Shaping an antibody Fv against a bacterial KTSC domain protein

Our target is a bacterial KTSC domain-containing protein, and the sequence we use may be just one domain of it. The site combines the face of several strands with neighbouring loops, offering aromatic rings, arginines and exposed backbone.

Here is the target: MIEWTDIGGSERIVAEAYDAEAETIYVRFPNGVEYWYAACPPHVWEAFTAQGQSRGKYIADHLNHKPRGRHGG

And here is the starting Fv: VH: QVQLVQSGAEVKKPGASVKVSCKASGYTFTDYFMNWVRQAPGQGLEWMGDIDVENGEIQYDKKFQGRVTMTRDTSISTAYMELSRLRSDDTAVYYCARRDLWDPEDGGMDVWGQGTTVTVSS VL: DIQMTQSPSFLSASVGDRVTITCRASQGVLKYFAWYQQKPEKAPKRLIYAISKLQSGVPSRFSGSGSGTEFTLTISSLQPEDFATYYCQQYFDTPKTFGQGTKLEIK

Here is the predicted structure of the unmutated complex.
């Protein structure tokens, strides 16, 4: 079961989640589409969720290069 | 039955632009990423970028950044790739290819278009 | 960029032979790895994804293995229709690079 955290301070995403066993970050966009980003070890998640980190900038700079796809759940 | 049909061959001069179309049929267009891959004569395959055809999310190889634009029209199940400021070394066969976006391990390209030959000559 | 280096670049073999093609990645790509077959003047066709998962409709004589940075495609008993160029691809990181190709000719 994925444990989503709602985010109020990002223009890019409205929610995020992490599966440490799969090393996979999940994001939900404002239109309801959800993405998974694979190959994200814990330090990537920690950087993505760090205080002051722009989620949109991090996605563009660091996550969009990784394996990614649509999550339906 | 699953099919990607690309637009016909193009001959261009250096400095021009080309826009290649890729019409999908036999599957739900918005369930897949569309990739673009090119192959220069006698050479290997070169990935150019992909687009999530539903929401428009794009990734380009940086070597094409600023020259390539990938778009789609979901109403006619068609993806497009436009390459500008053409050079002679852009002469290649350009392929569209779909990728399943749901299975994290299924990230290769399972169905390819027939290819579009673009020739850039002075 | 992750470089994918195939060996050999060219291979000649007889019908019935076991053939192995190797692909080396410049860094680890986990399971985000595929093999393609391309015949002259045709689009590539995916054979294997996730290192070892066989695409539907691909004959069982094709198999994939490997881990880390080293991957192999094996054809257990070469058939005349296997004359083609074979490409590996990583889809771990952008750009999703291909190997340079291995041209397989049947004696």
């Amino acid at each position: 079961m994925i444990e989503w955290t709602d985010i109020g301070g990002s223009e890019r995403i409205v929610a995020e989640a992490y599966d440490a066993e799969a090393e996979t970050i999940y994001v939900r966009f404002p239109n309801g589409v959800e993405y998974w980003y694979a190959a994200c070890p814990p330090h990537v998640w920690e950087a993505f969720t760090a205080q002051g980190q722009s989620r949109g900038k991090y996605i563009a700079d660091h996550l969009n290069h990784k394996p990614r796809g649509r999550h339906g759940g | 039955q699953v099919q990607l049909v690309q637009s016909g061959a193009e001959v261009k001069k250096p400095g021009a632009s080309v826009k290649v179309s890729c019409k999908a049929s036999g599957y739900t267009f918005t369930d897949y990423f569309m990739n673009w891959v090119r192959q220069a004569p006698g050479q290997g395959l070169e990935w150019m970028g992909d687009i999530d055809v539903e929401n428009g999310e794009i990734q380009y190889d940086k070597k094409f950044q600023g020259r390539v634009t990938m778009t789609r029209d979901t109403s006619i199940s068609t993806a497009y790739m436009e390459l500008s400021r053409l050079r002679s070394d852009d002469t290649a066969v350009y392929y569209c290819a779909r990728r399943d976006l749901w299975d994290p391990e299924d990230g290769g390209m399972d169905v390819w278009g027939q290819g579009t030959t673009v020739t850039v000559s002075s | 960029d992750i470089q994918m280096t195939q060996s050999p670049s060219f291979l000649s073999a007889s019908v019935g032979d076991r053939v192995t093609i190797t692909c080396r990645a410049s860094q680890g790509v986990l399971k985000y790895f595929a093999w393609y077959q391309q015949k002259p003047e045709k689009a590539p066709k995916r054979l294997i994804y996730a290192i070892s998962k066989l695409q539907s409709g691909v004959p069982s004589r094709f198999s994939g293995s490997g881990s880390g940075t080293e991957f192999t495609l094996t054809i257990s008993s070469l058939q005349p229709e296997d004359f083609a160029t074979y490409y590996c691809q990583q889809y771990f990181d952008t750009p999703k690079t291909f190997g340079q190709g291995t041209k397989l000719e049947i004696k």

Numbering runs sequentially along each chain, not by an antibody scheme. Binder residues are labelled heavy or light, and all others are the target's. At the start, the heavy chain covers the strands around target Tyr35, Trp36, Arg68 and Arg70, while the light chain meets the loops at Ala39, His65 and Pro67.

Every verdict on binding comes from assessing a predicted structure, so both structures and outcomes are computed, not measured. Each candidate is made from the best design so far and compared with it.

1. We begin with light Y32L, in CDR-L1, where the tyrosine rests against target Pro67. Once Y32L is in the sequence, predicted affinity is lower, so the tyrosine stays. The modelled complex is too uncertain to show new contacts. Aromatic rings often stack well on proline, and a branched leucine may be a poor substitute for that flat face.

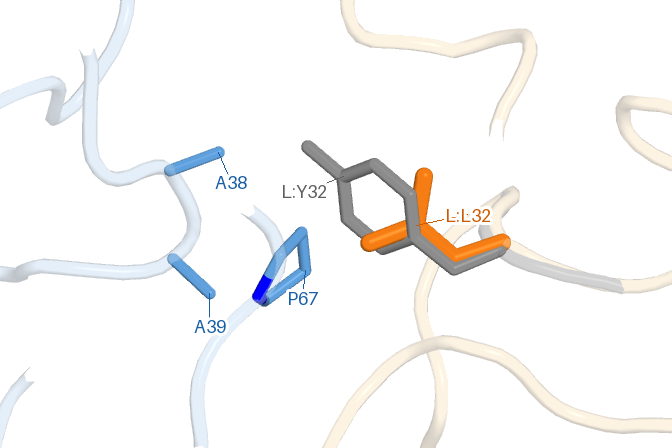
Light Y32L is laid onto the earlier design's pose, with the old side chain gray, the new one orange, and target Ala38, Ala39 and Pro67 blue. Dashes in these pictures mark polar contacts in a single prediction; the text counts only contacts that most of the models share.

2. This candidate pairs heavy W102N with light F92R. The CDR-H3 tryptophan lies along target Arg70, His71 and Gly72, and the CDR-L3 phenylalanine touches Ala39. With both in place, the binder is predicted to underperform the best design so far, and we keep neither. No reliable arrangement emerges. Trading two aromatics for polar groups plausibly costs packing, but we cannot divide the blame.

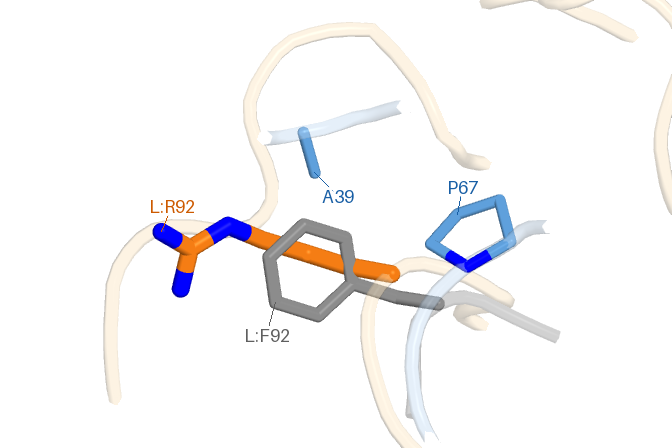
Light F92R is shown with target Ala39 and Pro67.

3. Now take heavy E57F with light F92V. The glutamate, in CDR-H2, forms a salt bridge with target Arg12 and leans on Tyr35, while light Phe92 touches Ala39. Under these mutations, the modelled interface becomes stronger, and both are carried forward. Heavy Phe57 gives up the salt bridge and nestles against target Phe29 and Tyr35. Light Val92 only grazes the target, and light Leu30 now meets Ala39. The aromatic cluster is a plausible source of the gain, although the two mutations arrive together.

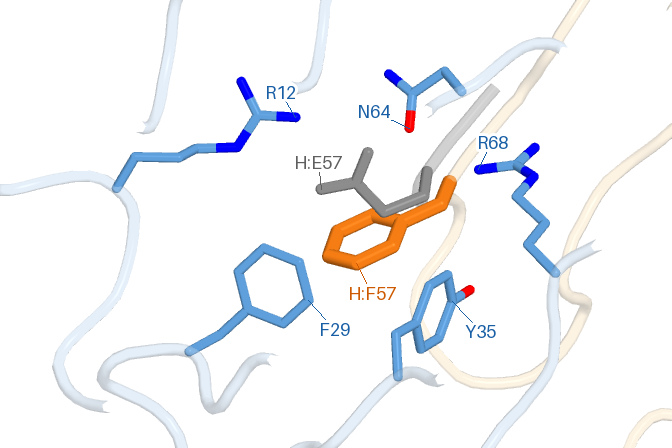
Heavy E57F is shown with target Arg12, Phe29, Tyr35, Asn64 and Arg68.

4. Next comes heavy R99Y with light V92M. The CDR-H3 arginine hydrogen-bonds to the backbone of target Arg68, and the valine skims Ala39 and His65 through Pro67. If these mutations are made, binding is expected to be compromised, so we leave them. The prediction settles on no trustworthy placement. A lost hydrogen bond or crowding by methionine could be responsible.

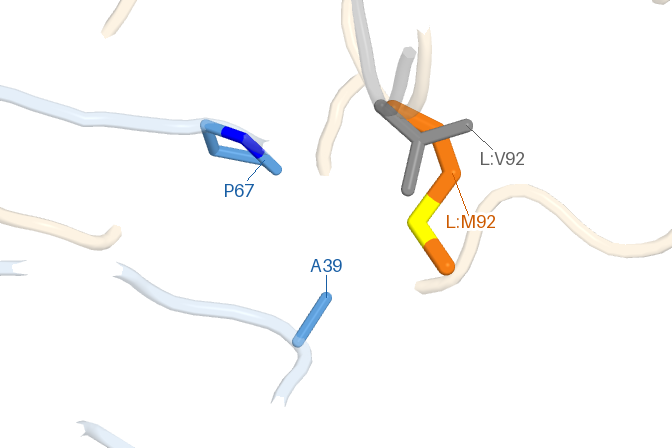
Light V92M appears beside target Ala39 and Pro67.

5. Light V92E changes only that valine, with its faint contacts to target Ala39, His65, Lys66 and Pro67. The binder is modified through V92E, and its predicted affinity falls sharply. We retain valine. There is no dependable structure to inspect, but a carboxylate may be costly to bury near alanine and proline, even with a lysine close by.

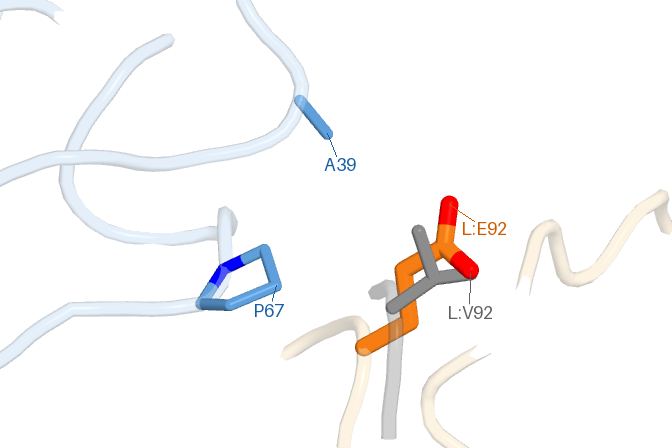
Light V92E appears beside target Ala39 and Pro67.

6. Heavy F57M replaces the ring that sits against target Phe29 and Tyr35. Once methionine is there, computed affinity is lower, and phenylalanine stays. Heavy Met57 touches Tyr35 and Arg68 but loses Phe29. Some hydrogen bonds appear elsewhere, while the backbone bond from heavy Thr30 to Arg70 goes. This single mutation suggests that hydrophobicity alone is not enough, and that spanning both target rings matters.

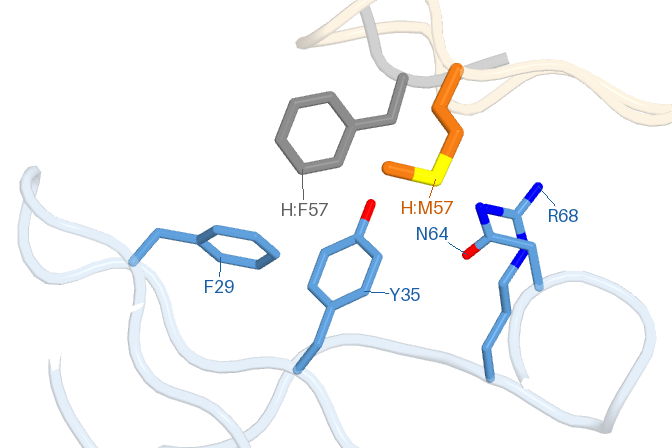
Heavy F57M is drawn with target Phe29, Tyr35, Asn64 and Arg68.

7. Heavy F33Y adds a hydroxyl to a CDR-H1 ring lying over target Arg68 and Gly69. With F33Y in place, the binder is predicted to fall far short of the best design so far, and we set it aside. Its position on the target is uncertain. Perhaps the hydroxyl finds neither room nor a hydrogen-bond partner.

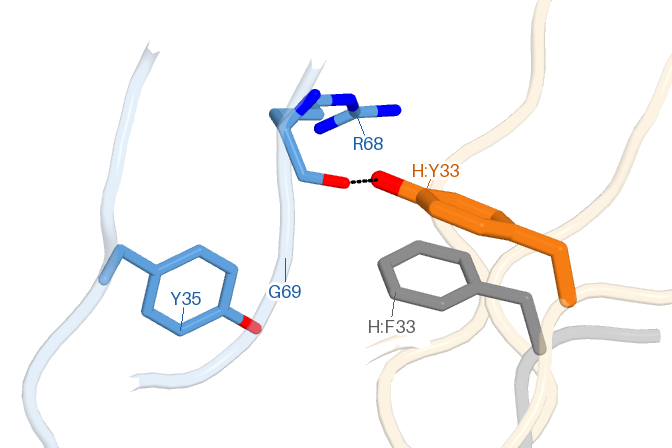
Heavy F33Y is drawn with target Tyr35, Arg68 and Gly69.

8. Consider heavy N55V, in CDR-H2, where asparagine just brushes target Val33, Tyr35 and Arg70. Under N55V, the predicted interface becomes stronger, and we carry it forward. The valine itself makes only slight contact with Val33 and Tyr35. Heavy Phe33 gains packing against Tyr35, and heavy Thr30 loses its bond to Arg70. These contacts explain little, though a nonpolar side chain may suit this nonpolar edge.

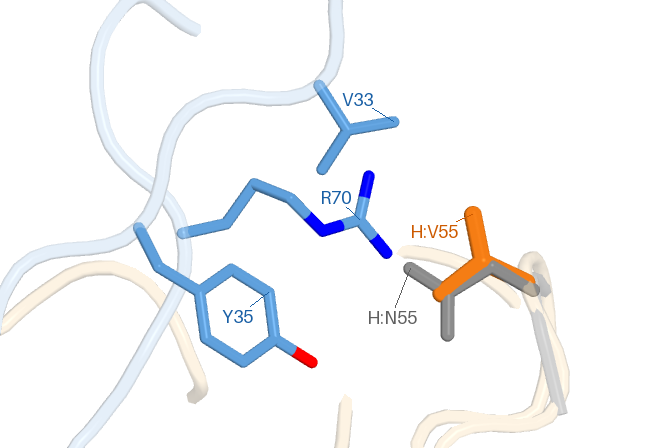
Heavy N55V is shown with target Val33, Tyr35 and Arg70.

9. Heavy W102S replaces the tryptophan, which here covers target Arg70 and His71 and makes a backbone hydrogen bond to Trp36. If we make this mutation, binding is expected to suffer, so tryptophan remains. Serine scarcely reaches Trp36 and Arg70, and a new contact between light Tyr32 and Ala39 apparently does not compensate. The broad indole surface is probably what is missed.

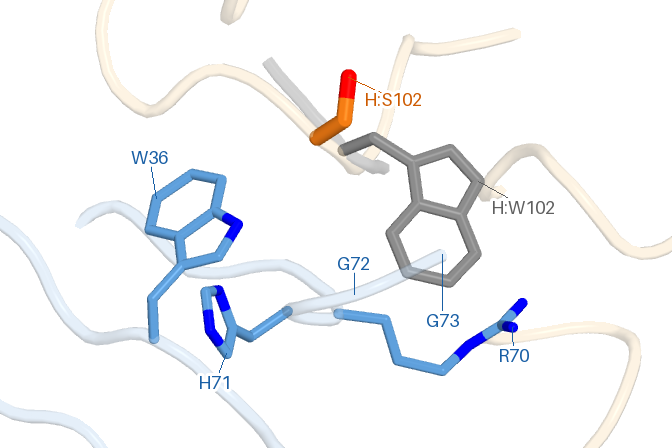
Heavy W102S is shown with target Trp36 and Arg70 through Gly73.

10. Next door is heavy L101F. The leucine's backbone hydrogen-bonds to target Trp36 and to the backbone of Arg70, and the residue also presses against Arg70. The binder is modified through L101F, and its predicted affinity holds about steady, so the best design so far is unchanged. Phenylalanine preserves those contacts and adds Gly69, while heavy Trp102 gains Gly72 but loses its bond to Trp36. The gains and losses may simply cancel.

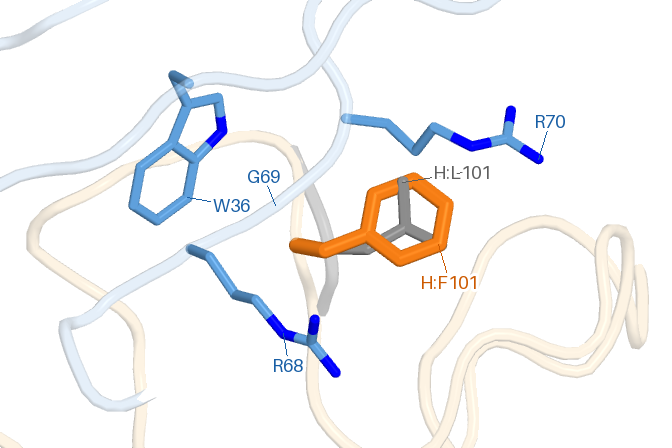
Heavy L101F appears with target Trp36, Arg68, Gly69 and Arg70.

11. This candidate combines heavy F57I and heavy L101H, replacing the ring on target Phe29 and Tyr35 and the leucine on Arg70. Once both are in the sequence, predicted affinity is lower, and neither is kept. Heavy His101 behaves much as phenylalanine does there, with an extra hydrogen bond to the Arg70 backbone. Heavy Ile57 holds Tyr35 but loses Phe29. That echoes the methionine result and makes F57I the likelier cause, without proving it.

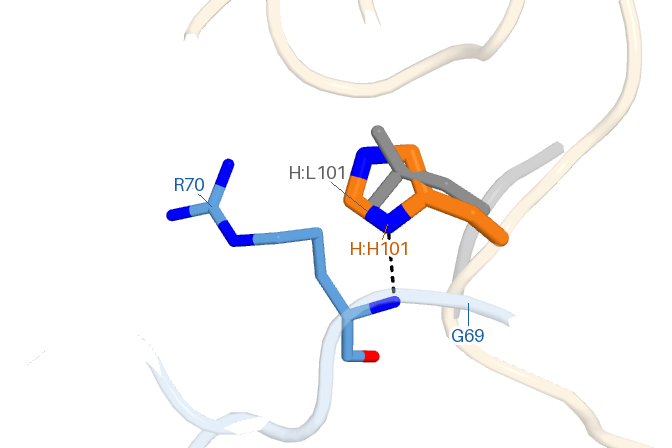
Heavy L101H appears with target Gly69 and Arg70.

12. Now we pair heavy P104W with light Y32N. The CDR-H3 proline sits against target Trp36, and the tyrosine against Pro67. With these in place, the binder is predicted to underperform the best design so far by a wide margin, and we drop both. No convincing complex is found. Each mutation removes a pairing of proline with an aromatic ring, so either could be costly.

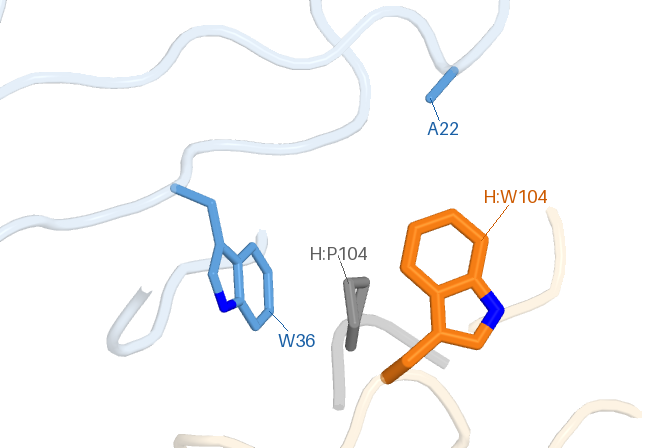
Heavy P104W is laid onto the earlier design's pose, beside target Ala22 and Trp36.

13. Heavy L101A shortens the leucine that lies against target Arg70 and bonds through its backbone to Trp36 and Arg70. Under L101A, the modelled interface becomes much stronger, and we keep the alanine. Of those contacts, it retains only the backbone pairing with Arg70. Heavy Thr30 regains its bond to Arg70, while heavy Phe33 comes away from Arg68. A small side chain may let the loops settle better, but the contacts do not explain so large a gain, especially as phenylalanine is tolerated.

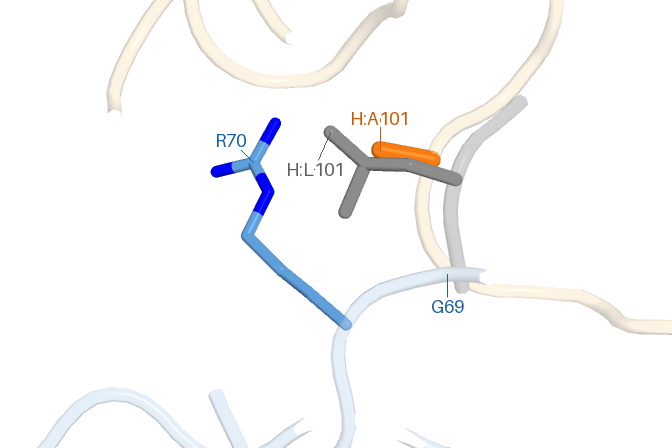
Heavy L101A is drawn with target Gly69 and Arg70.

14. Heavy V55D changes a valine that now sits against target Val33. If this mutation is made, binding is expected to be badly compromised, so valine stays. The aspartate forms a hydrogen bond to Tyr35 and a salt bridge with Arg68, which sounds attractive. But heavy Phe57 leaves Phe29 and Tyr35 for Asn64, and heavy Gln59 loses its packing there. The new polar contacts seem to come at the expense of the aromatic cluster.

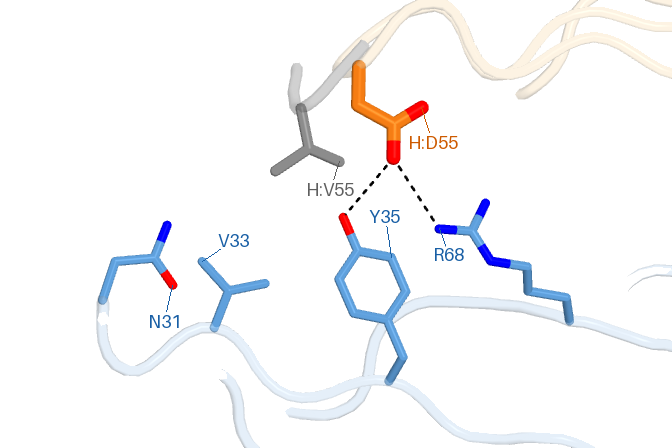
Heavy V55D is drawn with target Asn31, Val33, Tyr35 and Arg68.

15. Take heavy D52T with light V92Y. The CDR-H2 aspartate hydrogen-bonds to target Tyr35 and forms a salt bridge with Arg70, while the valine skims the loops around Ala39 and Pro67. The binder is modified through this pair, and its predicted affinity falls steeply, so we take neither. The placement is too doubtful to read. Losing the charge pair, adding bulk in CDR-L3, or both could account for it.

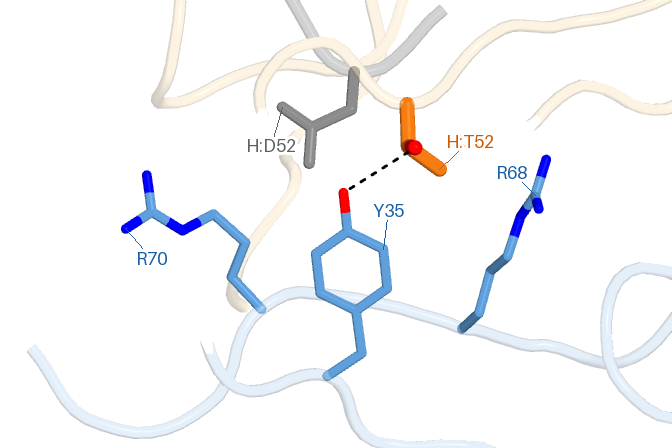
Heavy D52T is shown with target Tyr35, Arg68 and Arg70.

The best design overall is candidate 13, carrying heavy N55V, E57F and L101A with light F92V. Its predicted binding is far better than that of the start, and its interface is modelled with confidence.

Here is its sequence: VH: QVQLVQSGAEVKKPGASVKVSCKASGYTFTDYFMNWVRQAPGQGLEWMGDIDVEVGFIQYDKKFQGRVTMTRDTSISTAYMELSRLRSDDTAVYYCARRDAWDPEDGGMDVWGQGTTVTVSS VL: DIQMTQSPSFLSASVGDRVTITCRASQGVLKYFAWYQQKPEKAPKRLIYAISKLQSGVPSRFSGSGSGTEFTLTISSLQPEDFATYYCQQYVDTPKTFGQGTKLEIK

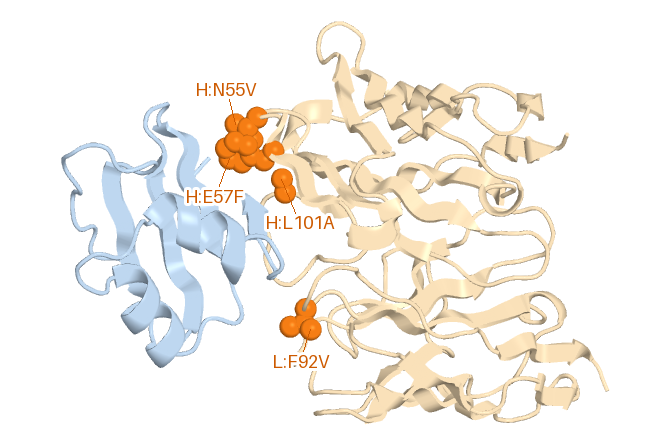
The whole final complex shows the target in pale blue, the binder in pale orange, and the side chains that differ from the start as orange spheres.

So what does this target want? On its strands, the predictions favor an aromatic ring at heavy 57, spanning target Phe29 and Tyr35, a small nonpolar residue at heavy 55 beside Val33, and phenylalanine at heavy 33 over Gly69. Around target Arg70, they favor alanine at heavy 101, pairing backbone to backbone, and a broad tryptophan at heavy 102. The preferred design also keeps salt bridges from heavy Asp52 and Glu54 to Arg70, heavy Arg99 on the backbone of Arg68, and heavy Pro104 against Trp36, though none of these is tested alone.

On the target's loops, the predictions favor tyrosine at light 32 against Pro67 and a modest, uncharged valine at light 92, with light Thr94 holding the backbone of His65. They argue against an acid at heavy 55 or light 92, a hydroxyl on heavy Phe33, and removing the rings at heavy 57, heavy 102 or light 32. Even beside this target's arginines, they do not favor a new salt bridge that disturbs the aromatic packing.